Reading the interface of a minibinder against an HTH arsR-type domain-containing protein

The surface this binder covers has two parts. One is helical, with small polar side chains, a methionine and several positive charges. The other consists of strands and a loop presenting a lysine and a leucine. Both belong to an HTH arsR-type domain-containing protein, and the binder is a helical miniprotein of 82 residues. All structures and binding effects here are computed, not measured.

Target sequence: MTSITTDRRVEIIKALAHPVRLEIAQSLADGPRCVSDFVEKFGCDMSTVSKHLTLMRKAGWVSCEKKGLQVYYQLSCECLPTFLRCIESIGEDTSACDC

Starting binder: SSYRAMDAALSELMDEAKALGDETLEDLAIGFANVPIDAGREALAEVAREELGDDYVLSPEARAIADRHRERIYAIIDRHNQ

At the start, the binder's first helix lies against target K66, G68 and L69. Its second helix reaches target R57, K58 and Y73, and its third meets target S47, S50 and T54. Each mutant is built on the best design so far and compared with it.

How would you characterise the effect of Y3R with D78K on binding?

Result: Very unfavourable in the prediction. Binder Y3 rests against target L69, while binder D78 has no stable contact, and the mutant cannot be placed reliably. Arginine may be a poor partner for leucine, but neither substitution is tested alone.

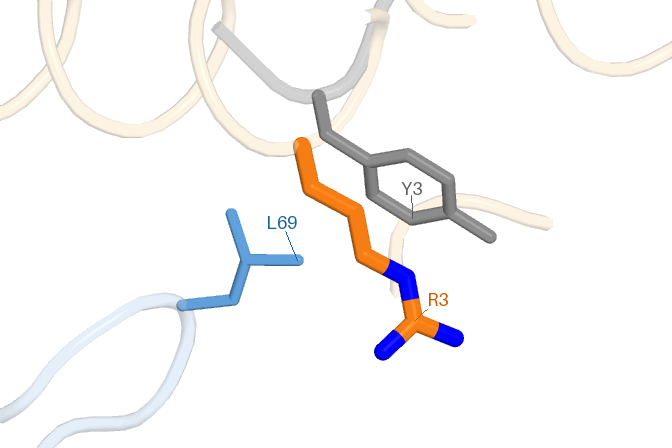
Y3R beside target L69, with the old side chain gray, the new one orange and target residues blue. The close-ups each come from a single predicted structure, whose polar contacts are dashed; the text goes by what most predictions agree on, which may be fewer bonds.

If you try L10K, what do you anticipate?

Result: A large predicted improvement, and L10K is carried forward. Leucine and lysine both pack against target K66 from the first helix. Later models also show binder K10 hydrogen bonding to the backbone of target L69, so lysine may preserve the packing while adding a useful polar tip.

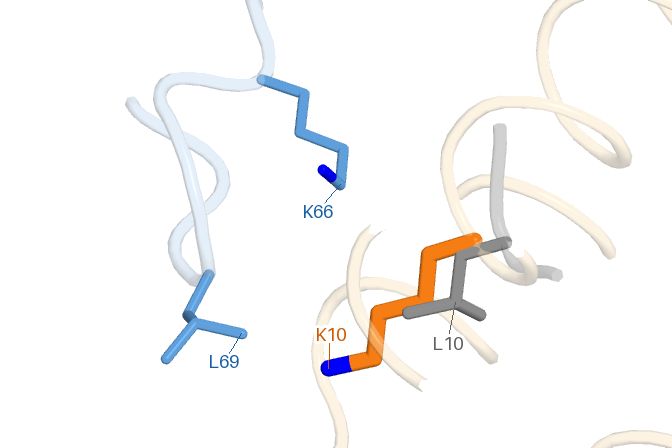
L10K near target K66 and L69.

True or false: K10Y with N34I weakens binding?

Result: True, predicted binding is far weaker. No dependable bound arrangement emerges. Besides replacing K10, this mutant removes the second helix's N34, which touches target V35 and hydrogen bonds to target S50 and Y73. Isoleucine cannot make those bonds, though either substitution could be responsible.

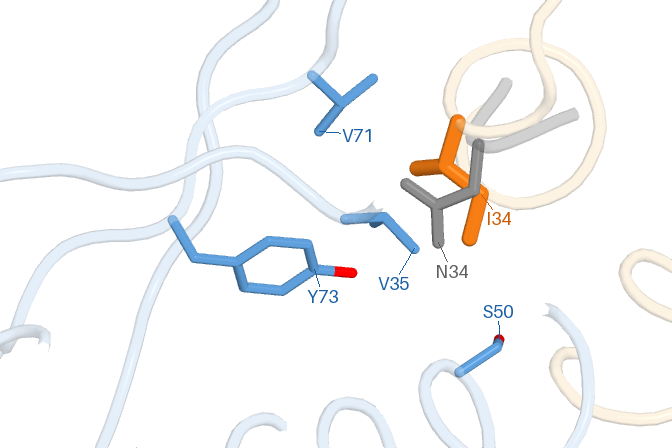
N34I among target V35, S50, V71 and Y73.

Does R41E with E50S improve binding, or is it a liability?

Result: It improves predicted binding, and both substitutions are kept. Binder loop position 41 has no lasting contact either way. In the third helix, position 50 stays against target S47 and trades a backbone hydrogen bond with target K51 for a bond to the S47 backbone. Binder V47 also gains contact with target M46. Serine may fit more neatly, although the charge reversal at 41 could contribute.

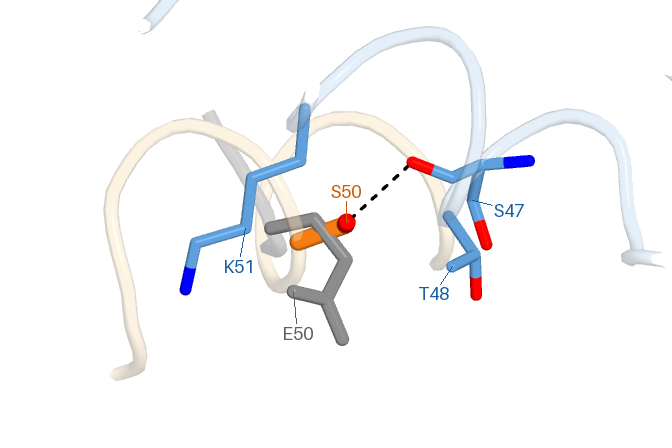
E50S beside target S47, T48 and K51.

Does the E51Q mutant bind less well than the best design so far?

Result: Yes, it is predicted to bind less well. In the third helix, glutamine keeps glutamate's hydrogen bonds to target S50 and T54, so the contacts do not explain the decline. A negative charge may suit this lysine- and arginine-bearing surface.

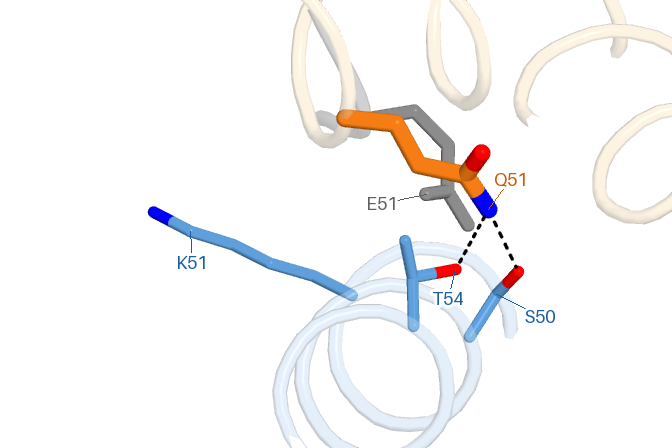
E51Q with target S50, K51 and T54.

Can you tell whether S2F with K10L compromises binding?

Result: Yes, modelled binding is badly compromised. Binder position 2 makes no consistent contact before or after. Leucine at 10 only grazes target K66 and loses the bond to the target L69 backbone, which fits the earlier advantage of lysine without ruling out an effect of S2F.

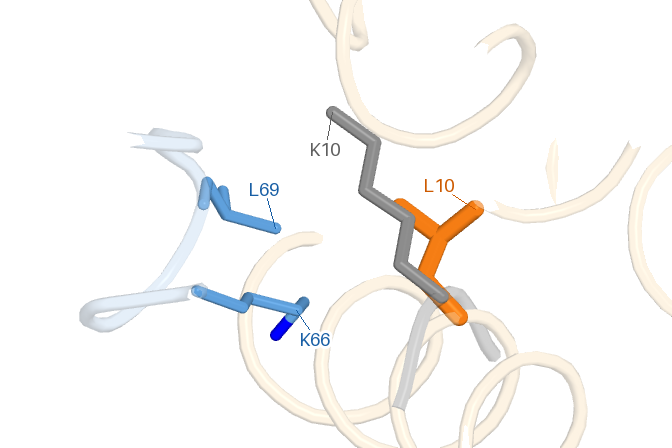
K10L near target K66 and L69.

What effect does A33M have on binding?

Result: A very unfavourable one, by prediction. In the second helix, alanine just brushes target L69 and V71. Methionine packs against V71, but binder M14 loses contact with target K66, suggesting that the added bulk disturbs the neighbouring fit.

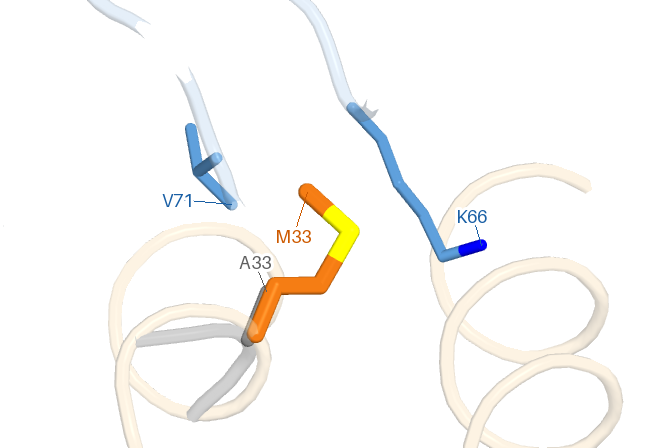
A33M with target K66 and V71.

What would you expect from V47F?

Result: A predicted decline. Phenylalanine keeps valine's contacts with target M46 and S47 and reaches target S50. However, binder N34 loses its hydrogen bond to that serine and its packing against target V35. The rigid ring may crowd a useful polar contact.

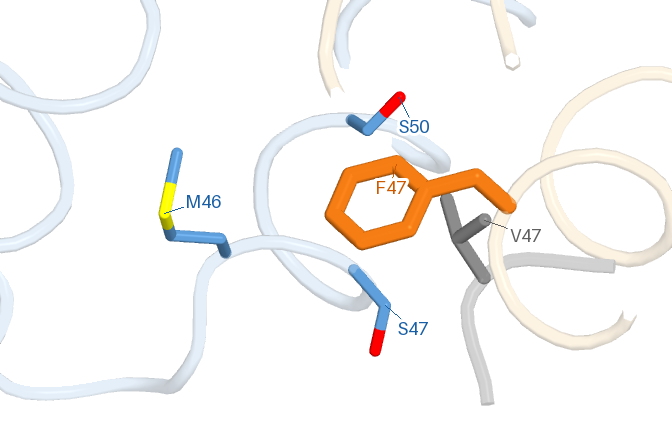
V47F beside target M46, S47 and S50.

True or false: with E51F, the binder no longer binds as well?

Result: True, and the predicted loss is large. Phenylalanine lies against target K51 and T54 but cannot make glutamate's hydrogen bonds to target S50 and T54. Binder S50 also lets go of target S47. Packing seems a poor replacement for polar bonding here.

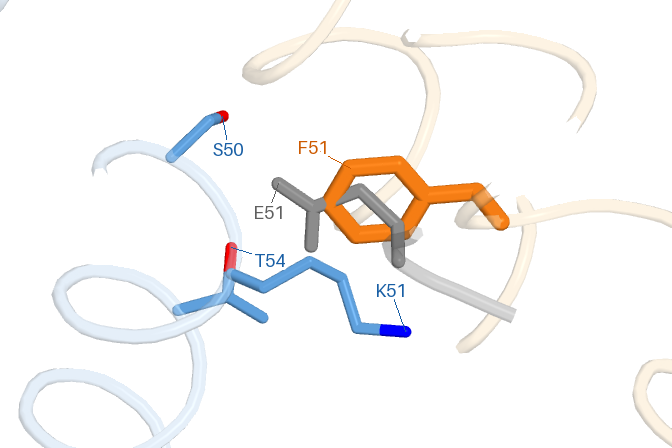
E51F with target S50, K51 and T54.

Is S50I a help or a liability?

Result: A serious liability in the prediction. Isoleucine touches target S47, S50 and K51 but lacks the hydroxyl that bonds to the S47 backbone. The salt bridge from binder E23 to target K58 disappears too. Touching more of the target need not mean fitting it better.

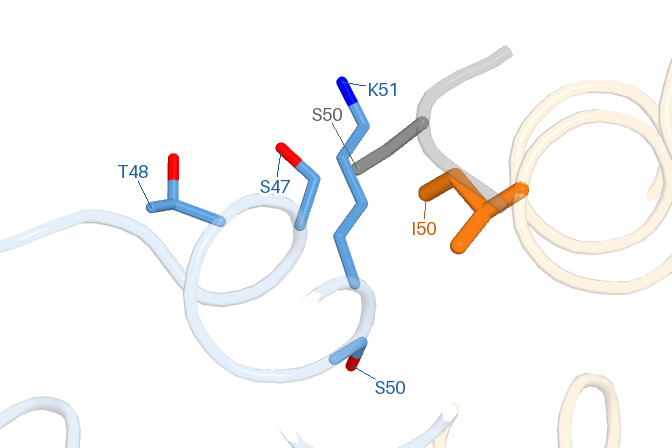
S50I among target S47, T48, S50 and K51.

Does the mutant with V47H and S50Q bind less well?

Result: Yes, far less well as modelled. Glutamine keeps the bond to the target S47 backbone, but histidine loses target M46 and hardly reaches S47. Binder E51 also loses its hydrogen bonds to target S50 and T54, so the pair appears to unsettle the third helix's fit.

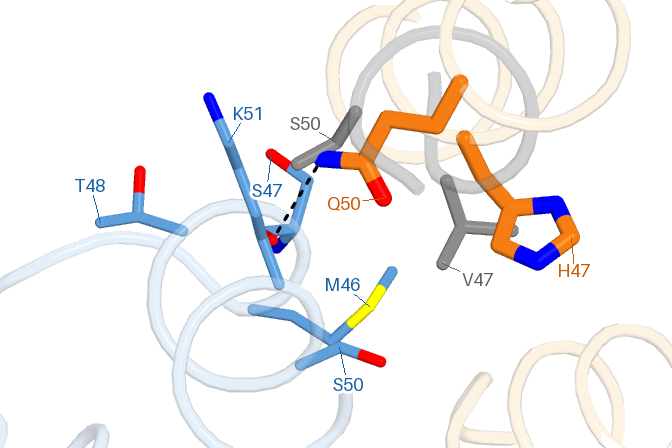
S50Q and V47H with target M46, S47, T48, S50 and K51.

Does S11T with V35T compromise binding?

Result: Yes, predicted binding suffers greatly. Binder position 11 still hydrogen bonds to target K66, and binder position 35 still meets target M46. The cost may be indirect, since binder M6 and K10 lose their hold on target L69, and K10 its packing against K66.

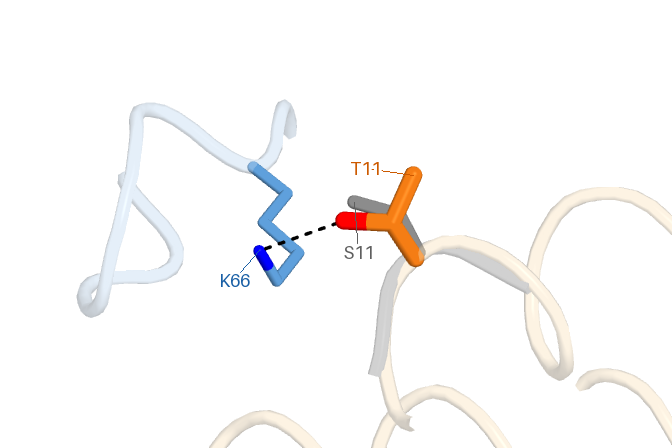
S11T beside target K66.

How would you describe the effect of E23D with V47M?

Result: Favourable: predicted binding improves, and both substitutions are carried forward. The shorter aspartate in the second helix gives up a salt bridge to target K58. Methionine retains target M46 and S47 and reaches target S50, while binder N34 keeps its bonds. Its flexibility may allow a fit that phenylalanine misses, but its contribution is not isolated.

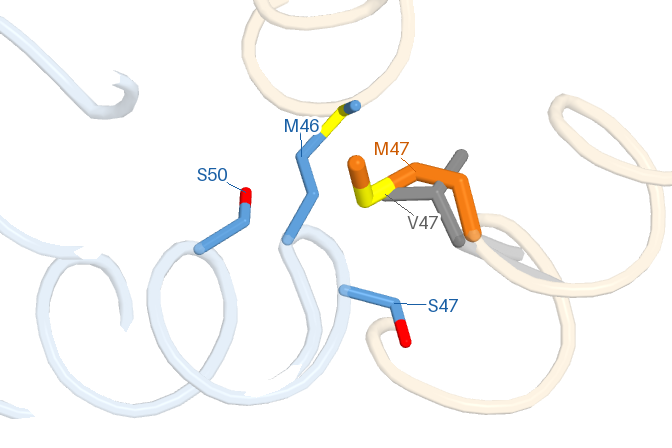
V47M beside target M46, S47 and S50.

If you try I30L with V35I, what happens to binding?

Result: A steep predicted decline. Binder position 30 still packs against target R57 and C64, and binder I35 meets target M46 more fully. Yet binder M47 loses target S50, and binder S50 loses target S47. Even conservative substitutions may shift contacts elsewhere.

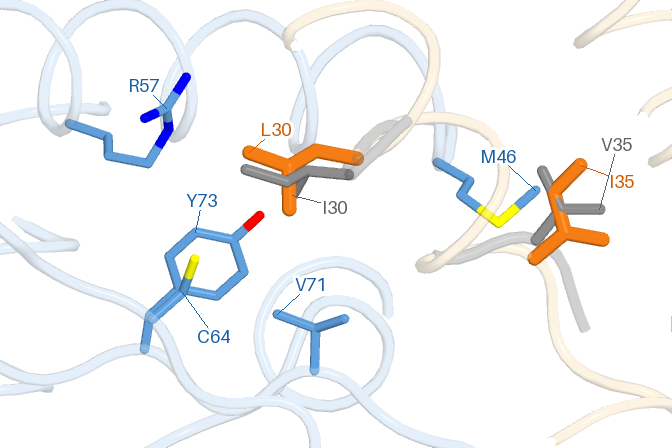
I30L and V35I with target M46, R57, C64, V71 and Y73.

True or false: E26K with S50R weakens binding?

Result: True, the predicted drop is large, and the model finds no trustworthy placement. Binder E26 lies at the edge of target R57, where lysine could be repelled. Arginine at 50 may be too large for serine's place against target S47. Their effects cannot be separated.

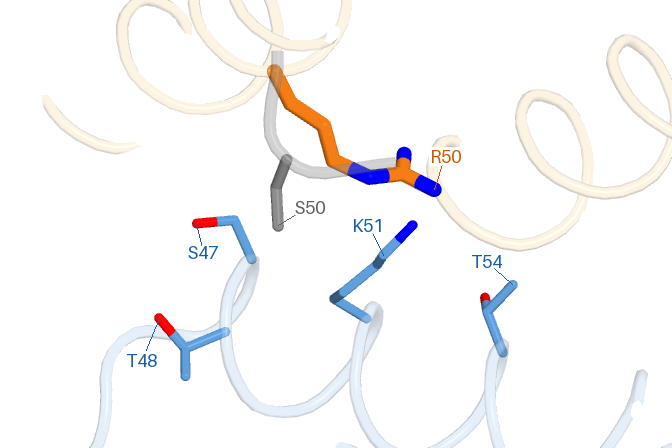
S50R, laid onto the earlier design's pose, with target S47, T48, K51 and T54.

Does Y74L help binding or hinder it?

Result: It is predicted to hinder it greatly. Neither residue, in the fourth helix, holds a contact with the target, yet binder Y3 and M6 leave target L69 while binder D7 and I37 move against it. The tyrosine may help keep the binder's helices in position.

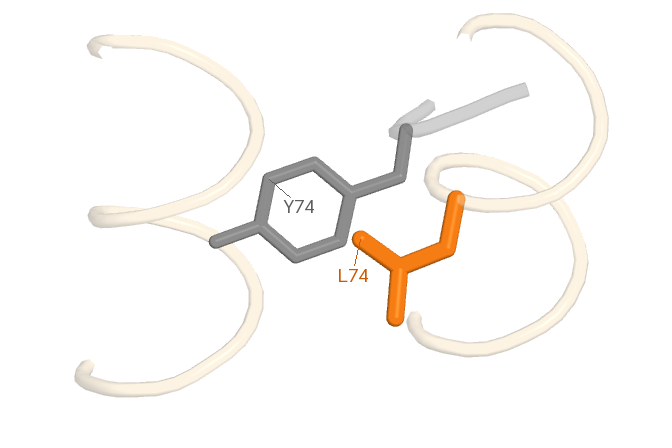
Y74L, with no target residue close enough to draw.

Does the mutant with P36H and E46Y bind less well than the best design so far?

Result: Yes, far less well by prediction. In the binder's loop, histidine only skims target M46, where proline packs. Tyrosine removes a negative charge near target D45 and meets target S47, but binder E42 now approaches D45, and binder M47 loses target M46, S47 and S50. Either larger side chain might displace the third helix.

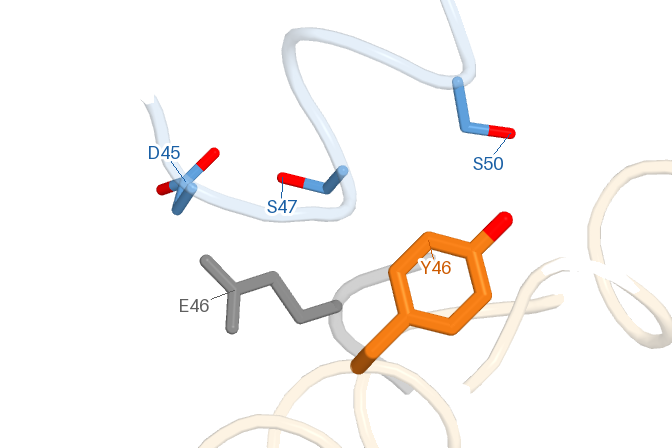
E46Y with target D45, S47 and S50.

Can you tell whether N34H with E51P compromises binding?

Result: Yes, predicted binding is compromised. Histidine preserves the hydrogen bonds from position 34 to target S50 and Y73 and broadens the packing. Proline touches target T54 and L55 but loses glutamate's hydrogen bonds and may distort the helix. That makes proline a plausible cause, though an unproven one.

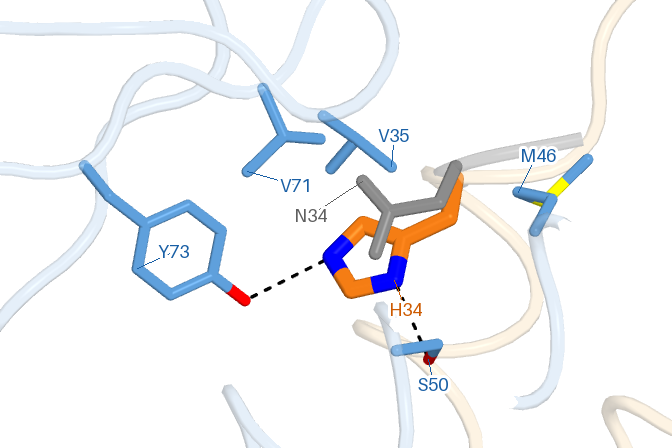
N34H among target V35, M46, S50, V71 and Y73.

How would you characterise the effect of M47S with E51F?

Result: Very unfavourable: modelled binding suffers greatly. Serine keeps none of methionine's packing against target M46, S47 and S50. Phenylalanine, already costly alone, loses glutamate's hydrogen bonds and scarcely meets target T54. The third helix seems to lose both its packing and its polar grip.

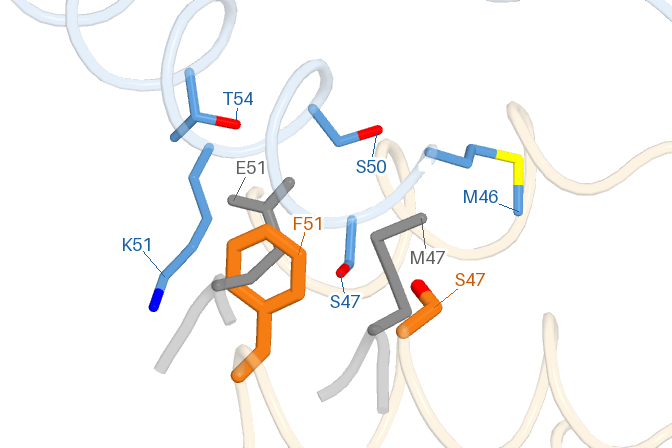
E51F and M47S with target M46, S47, S50, K51 and T54.

The best design overall carries L10K, E23D, R41E, V47M and E50S. It is predicted to bind far better than the starting binder, and its interface is modelled with confidence.

Final binder: SSYRAMDAAKSELMDEAKALGDDTLEDLAIGFANVPIDAGEEALAEMARSELGDDYVLSPEARAIADRHRERIYAIIDRHNQ

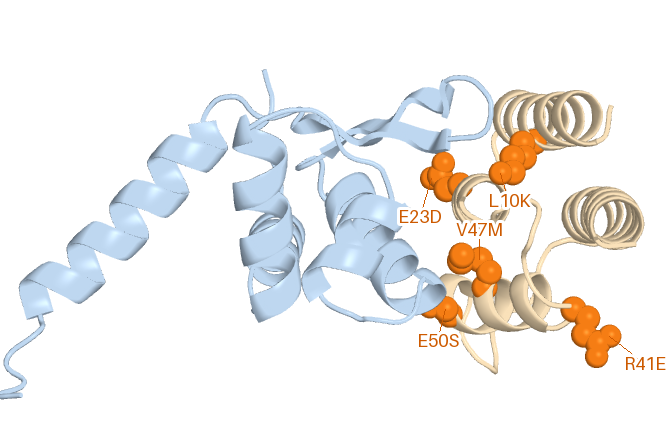
The whole final complex, with the target pale blue, the binder pale orange and the side chains that differ from the start as orange spheres.

Against target K66 and L69, the predictions favour lysine over leucine at binder position 10, the only gain traced to a single substitution. Around it, binder Y3, M6 and M14 supply packing, while D7 and S11 make polar bonds to target K66. In the second helix, the favoured design keeps acidic D27 against target R57 and K58, hydrophobic I30 against target R57 and C64, a small residue at 33, and a side chain at 34 that hydrogen bonds to target S50 and Y73.

In the binder's third helix, the predictions favour methionine or valine at 47 against target M46 and S47, a small serine at 50 bonding to the target S47 backbone, and glutamate at 51 bonding to target S50 and T54. They argue against rings at 47, added bulk at 33 or 50, uncharged replacements at 51, and trading binder Y74 for leucine, even though that tyrosine has no lasting contact with the target.